The target is a nuclear transport factor 2 family protein from Bacteroidota.

Target sequence: MYNYLVKKLIKKSFGLVNERRFKELLESAVPNVRHSFAGDHSLGGTRNDRGAFQAWLERLSRVMPKLFIKVNHIVVRGWPGNTLAIVRWTATAILENGDPYLNKGTHFITLKWGKVTEIDVYEDTLAVYNGLEKQFKSGIEEAKAPQIIS

Starting minibinder sequence: DKEEILKLADQLKKTTDPAERRKIIKEIEKLMREMAKEEDEDGDDDDDDDDDDELSSEEEAFYKKLFAVMSNL

Here is the predicted structure of the unmutated complex.
Amino acid sequence: MYNYLVKKLIKKSFGLVNERRFKELLESAVPNVRHSFAGDHSLGGTRNDRGAFQAWLERLSRVMPKLFIKVNHIVVRGWPGNTLAIVRWTATAILENGDPYLNKGTHFITLKWGKVTEIDVYEDTLAVYNGLEKQFKSGIEEAKAPQIIS
Amino acid sequence: DKEEILKLADQLKKTTDPAERRKIIKEIEKLMREMAKEEDEDGDDDDDDDDDDELSSEEEAFYKKLFAVMSNL
């Protein structure tokens, strides 16, 4: 029953990302939440606080404005005091030049007593890099901005 | 036993002595870890079928109360 609660919370969280409701999403995170996104590009690096994580989410929505993330599978392990959720997803968008964008990846999410403490994202880094390159060439300068690090 | 865990959570809210608070926290953690082991022994259903696993209002209330207490430590 607890695992069902975790899956429900995670599905809601990805829904909030898709709806760009970031303030609500961050209510479920601890103040010093750690967020890492793989790859050497403007969405990469590691944030260690809610403020930086919110800034990263807002960048995501600006550099990939039509992004939609579909959750395909969730595995939950552990107990309420230390929970690991592993999320497999696919992501789609239409880029500014009209090209389709396709990505897939995995989130490793740590929860403690209902709060997210750590997020590690391992996605197709080549897909992200090429997508950001196309967005930059289409005039979205932030697609090549320095990583948001904290 | 969820009733025992909620009793301990209520006791924790009324306790100010740091040593006693730590004892109560450890007991809550022990009981919650034991509950988690019992769920793992049932096997993991990887099927994403939500129809069978709906959380009762009592179960939601239990976790809501417990998380409110434990997340603020």

Every structure and outcome here was computed, with predictions rather than experiments deciding how each design fared.

## Step 1: E39N and D48E

The binder mutations E39N and D48E were predicted to be harmless, and the baseline was kept. E39 had grazed the target's M1 and Y2, while N39 rested against M1. In the binder's acidic loop, D48 had brushed target N72, and the longer E48 found no stable partner.

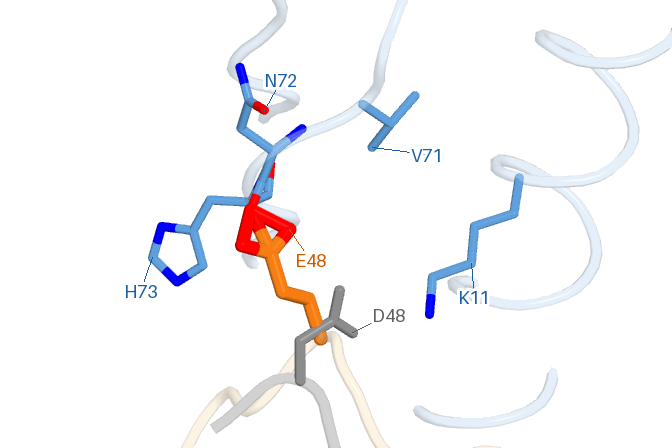
D48E near target K11, V71, N72 and H73, with the old side chain gray, the new one orange and target residues blue. Here and below, any dashes link polar atoms that lie close in one sampled model; the description keeps to bonds found in a majority of the models.

## Step 2: D53P and E60Q

D53P with E60Q scored level with the baseline and was not adopted. Binder loop residue 53 went from skimming target M1 and Y4 to skimming only Y4, and binder D52 moved against that tyrosine. In helix 3, neutral Q60 lost the salt bridge from E60 to target K8. That bridge seemed dispensable here, unless the loop contact compensated.

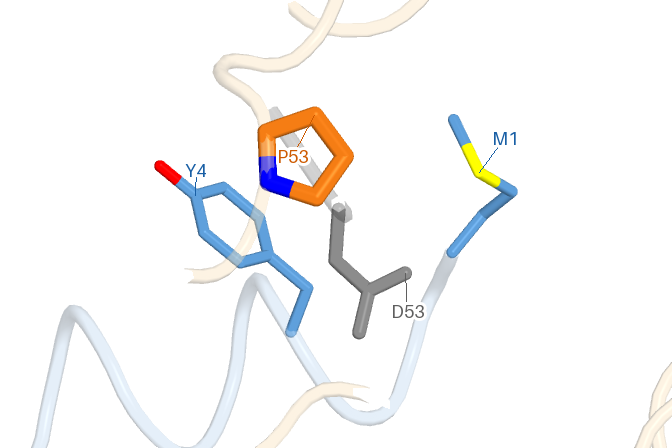
D53P with target M1 and Y4.

## Step 3: S71E

S71E, in binder helix 3, was predicted to be harmful and was dropped. Serine had lain against target K115, and glutamate kept that contact while adding a salt bridge. The contacts did not explain why the design fared worse.

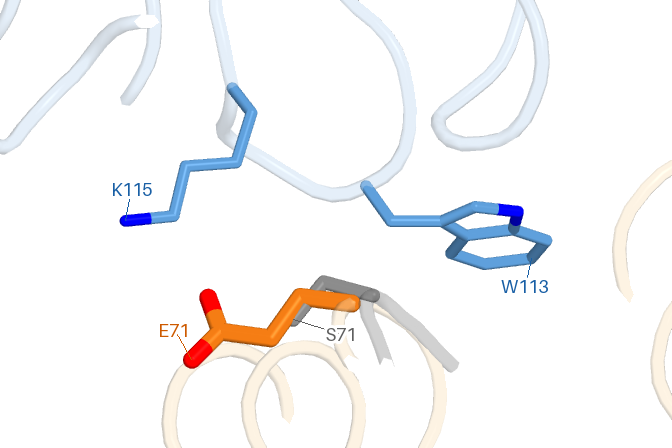
S71E with target W113 and K115.

## Step 4: E39P, D46E and M70Q

Together, E39P, D46E and M70Q scored far below the baseline and were discarded. The variant could not be placed reliably on the target. Previously, binder M70 had lain on target W113, E39 had grazed M1 and Y2, and D46 had lacked a regular partner. Polar glutamine may have suited the tryptophan poorly, or proline may have distorted helix 2, but neither was tested alone.

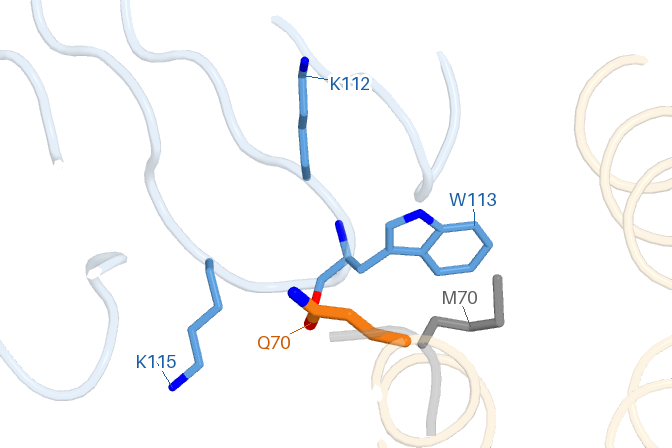
M70Q with target K112, W113 and K115.

## Step 5: D47G and L55I

D47G and L55I were predicted to be helpful and became the new baseline. Binder loop residue 47 had no lasting target contact in either form. L55 had covered target M1, Y4 and L5, and I55 kept Y4 and L5. Elsewhere, binder D52 gained a salt bridge to target K7, and binder E60 reached L5. Glycine's flexibility or isoleucine's branched shape may have helped the loop settle.

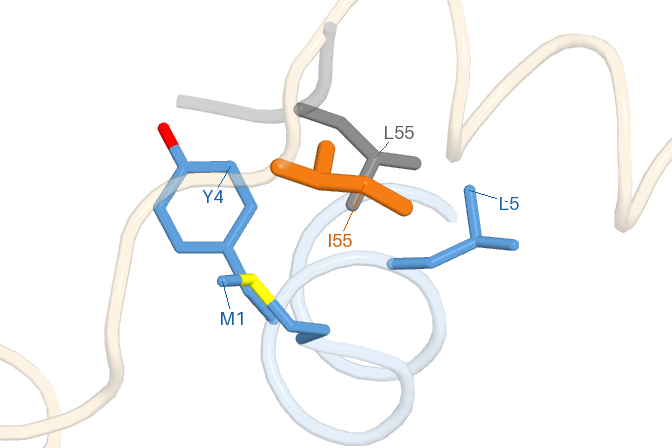
L55I with target M1, Y4 and L5.

## Step 6: Y63H and F67W

The prediction for Y63H with F67W was very harmful, so both were rejected. No dependable binding arrangement emerged. In the baseline, binder Y63 had covered target Y2 and L5, while binder F67 nestled among Y2, P80, W113 and G114. Histidine is smaller and more polar than tyrosine, and tryptophan is bulkier than phenylalanine, so either could have spoiled the fit of helix 3 on this largely nonpolar patch.

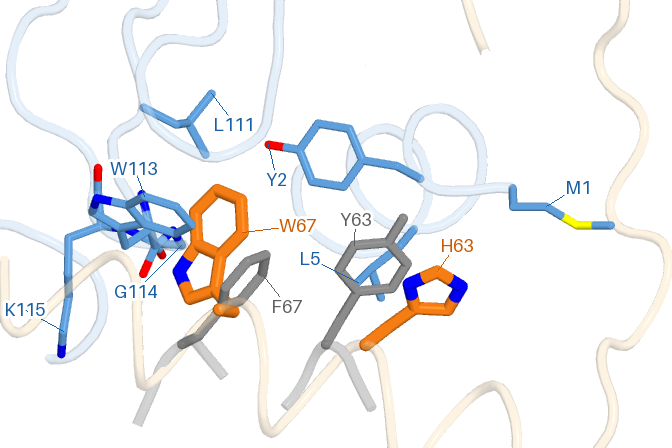
F67W and Y63H, laid onto the earlier design's pose, with target M1, Y2, L5, L111, W113, G114 and K115.

## Step 7: F67I and S71N

F67I plus S71N fell far below the baseline and was not kept. Binder I67 retained target W113 but lost phenylalanine's contacts with Y2, P80 and G114, although binder Y63 now reached P80. N71 stayed against target K115 and added a hydrogen bond to the W113 backbone. Losing the ring's reach was a plausible cause, though the asparagine may also have contributed.

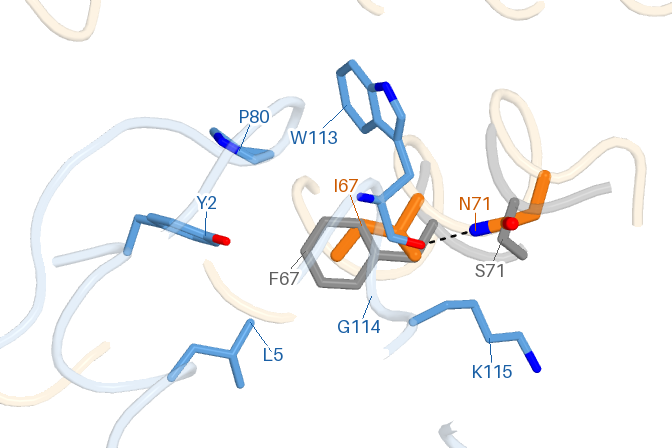
F67I and S71N with target Y2, L5, P80, W113, G114 and K115.

## Step 8: E20L, E54P and S71R

The combination of E20L, E54P and S71R was predicted to be harmful, and the baseline stood. Binder residue 20 remained out of steady contact. Loop residue E54 had leaned on target Y4, whereas P54 only brushed Y4 and M1. R71 added contact with target W113 and a hydrogen bond to its backbone, but brought positive charge close to K115, where repulsion may have outweighed those gains.

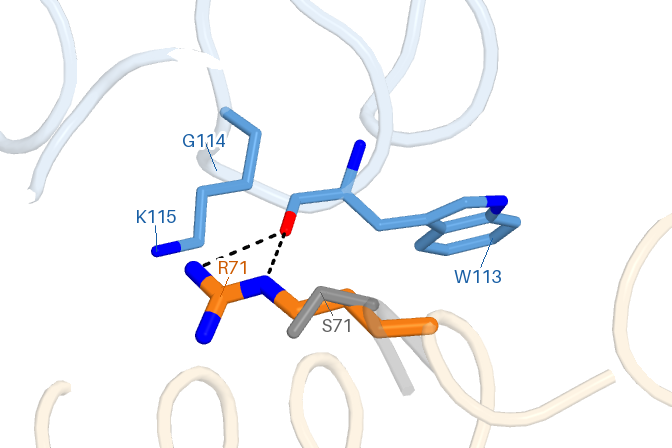
S71R with target W113, G114 and K115.

## Step 9: D46G

D46G made no appreciable predicted difference and was not carried forward. Neither aspartate nor glycine at this binder loop position held on to the target, suggesting that the side chain contributed little.

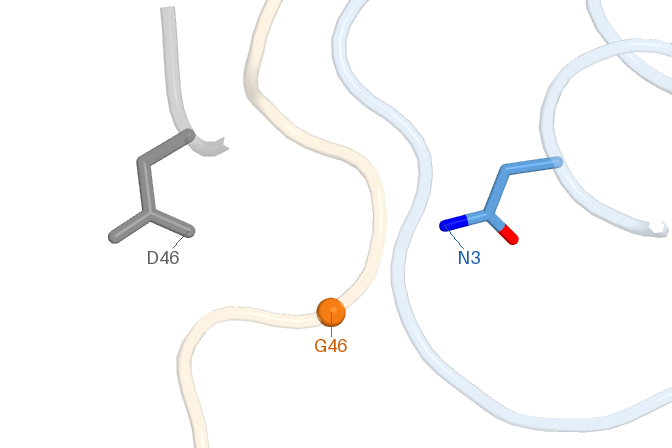
D46G near target N3, with the old binder laid onto the new pose.

## Step 10: R33V, D53L and E60W

With R33V, D53L and E60W, the design scored below the baseline and was set aside. Binder V33 touched target W79, as arginine had, and residue 53 moved from target M1 to Y4. W60 kept the L5 contact but could not pair with K8. The binder shifted, losing its D52 bridge to K7, its E54 contact with Y4 and its F67 contact with P80. The added hydrophobic side chains may have favored a poorer placement.

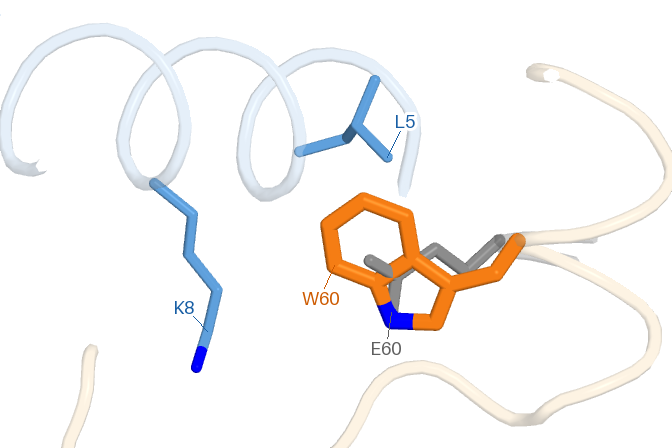
E60W with target L5 and K8.

## Step 11: E60K

On its own, E60K was predicted to be harmful and was rejected. Binder E60 had touched target L5 and paired with K8, and lysine did neither. The binder again shifted, separating its D52 from target K7 and its D53 from M1. Since glutamine had been tolerated in step 2, repulsion from K8 was a likelier explanation than the missing bridge alone.

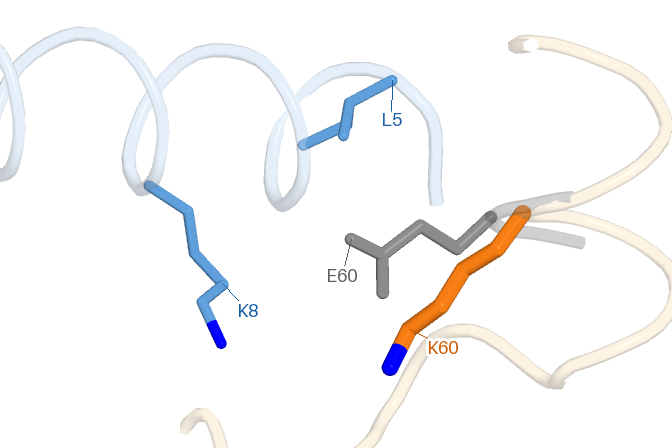
E60K with target L5 and K8.

## Step 12: E29P, D46S and S71N

E29P, D46S and S71N together scored below the baseline, which was retained. Binder residue 29 still touched target W79, and residue 46 still had no consistent partner. N71 again added a hydrogen bond to the target's W113 backbone beside K115, while binder F67 lost target P80. Proline may have strained helix 2, but its effect could not be separated from the others.

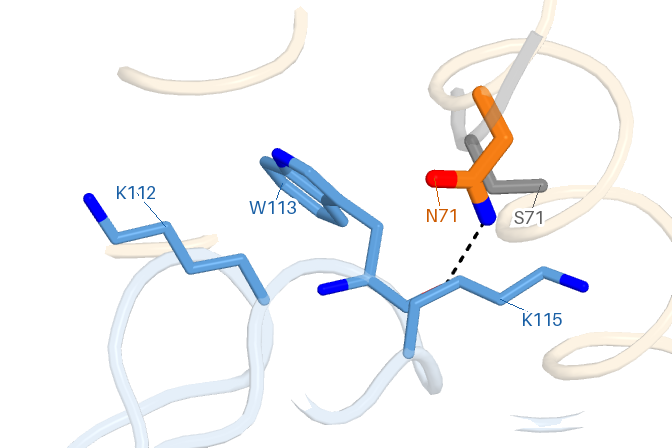
S71N with target K112, W113 and K115.

## Step 13: L66V

The single mutation L66V was predicted to be helpful and joined the baseline. Both leucine and valine at this helix 3 position rested on target W113, and binder F67 lost its contact with P80. The smaller side chain may have let the helix sit more comfortably against the tryptophan, though the contacts gave no clear reason for the gain.

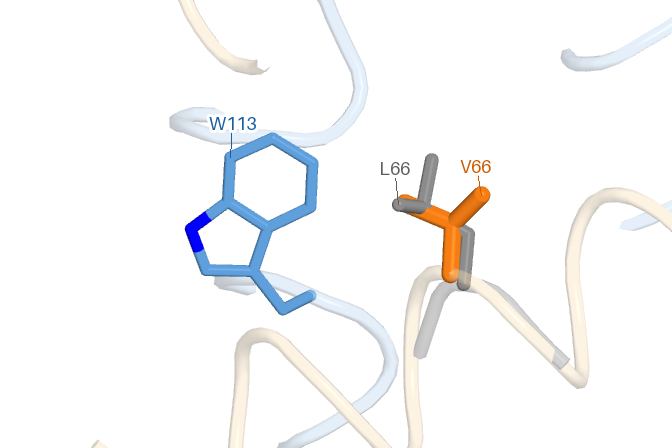
L66V with target W113.

## Step 14: D53P, S71Q and L73A

D53P, S71Q and L73A scored above the baseline, and all were carried forward. Binder D53 had only grazed target M1 and Y4, whereas P53 sat against the Y4 ring. S71 had by now only skimmed target W113 and K115, while Q71 lay against both and hydrogen bonded to the W113 backbone. Binder residue 73 stayed unengaged, and binder D49 gained contact with target H73.

Glutamine may have offered reach without charge. However, asparagine and arginine had made the same hydrogen bond in poorer designs, and no mutation here was isolated.

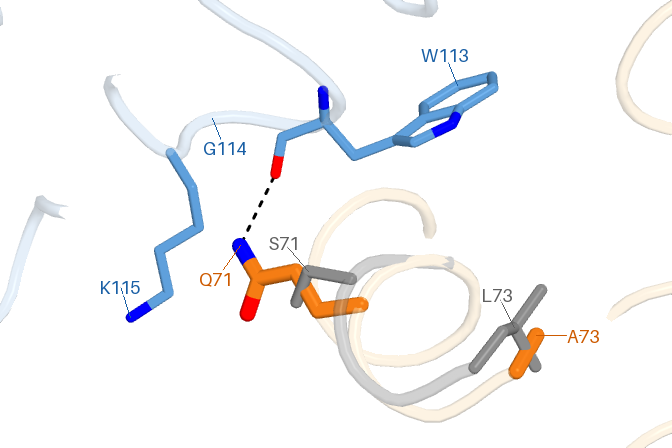
S71Q and L73A with target W113, G114 and K115.

## Step 15: E54P

Tested alone, E54P was predicted to be harmless and was not adopted. Binder E54 had no persistent contact in this baseline, and proline met target Y4. The extra contact brought no evident benefit, perhaps because binder P53 already lay against that ring.

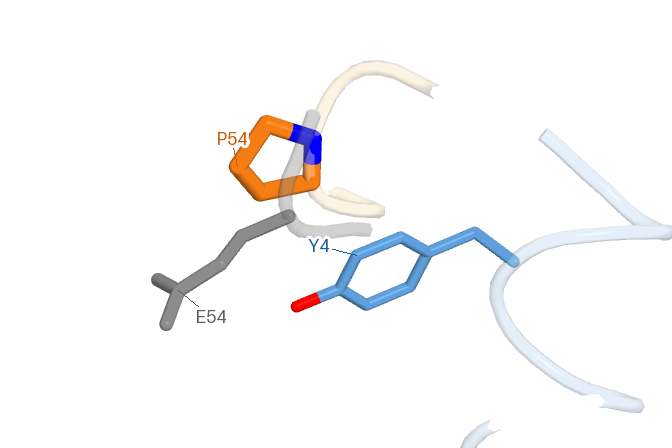
E54P with target Y4.

## Step 16: E20L

E20L scored about the same as the baseline and was left out. Neither side chain at this position in binder helix 2 engaged the target. With E54P also neutral alone, S71R became the likeliest cause of the decline in step 8, although the baseline had since changed.

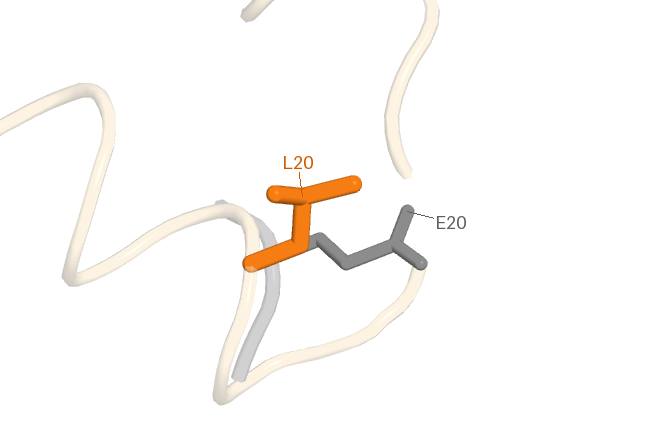
E20L, with no target residue close enough to be drawn.

## The final design and what the target favors

The best design came from step 14 and carried D47G, D53P, L55I, L66V, S71Q and L73A. It scored far above the start, with a confidently predicted interface.

Final sequence: DKEEILKLADQLKKTTDPAERRKIIKEIEKLMREMAKEEDEDGDDDGDDDDDPEISSEEEAFYKKVFAVMQNA

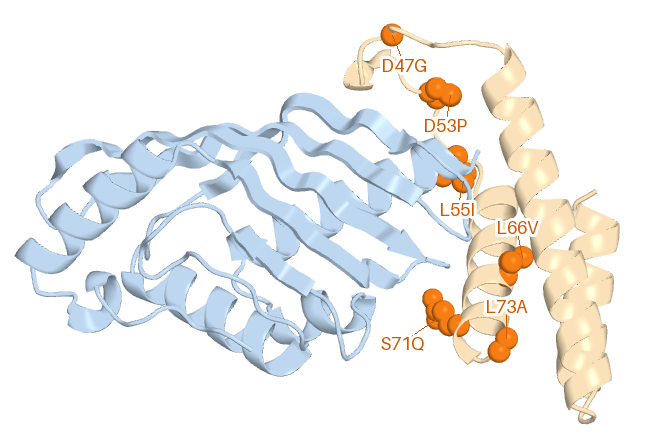
The whole final complex, with the target pale blue, the binder pale orange and side chains that differ from the start as orange spheres.

The predictions favored nonpolar coverage of target Y2, L5, W79 and W113. Binder helix 3 supplied aromatic Y63 and F67 against Y2 and L5, with V66, F67 and M70 around W113. Valine was preferred to leucine at 66, and every variant replacing Y63, F67 or M70 fared far worse, though always alongside other mutations. In helix 2, binder E29, M32, R33 and A36 covered W79, with M32 also reaching P80 and W113.

In the binder's loop, the favored design placed P53 on target Y4 and hydrophobic I55 on M1 and L5. Acidic partners met the target's lysines, with binder D49 and D52 at K7 and E60 at K8. Binder position 71 carried neutral glutamine beside target W113 and K115, while positions 20, 46 and 54 showed little preference in single mutations.

The predictions argued against lysine at binder position 60 and glutamate, and probably arginine, at 71. Tryptophan at 60, asparagine at 71 and prolines in helix 2 appeared only in poorer combinations. An added salt bridge or hydrogen bond was not enough to guarantee a better predicted design.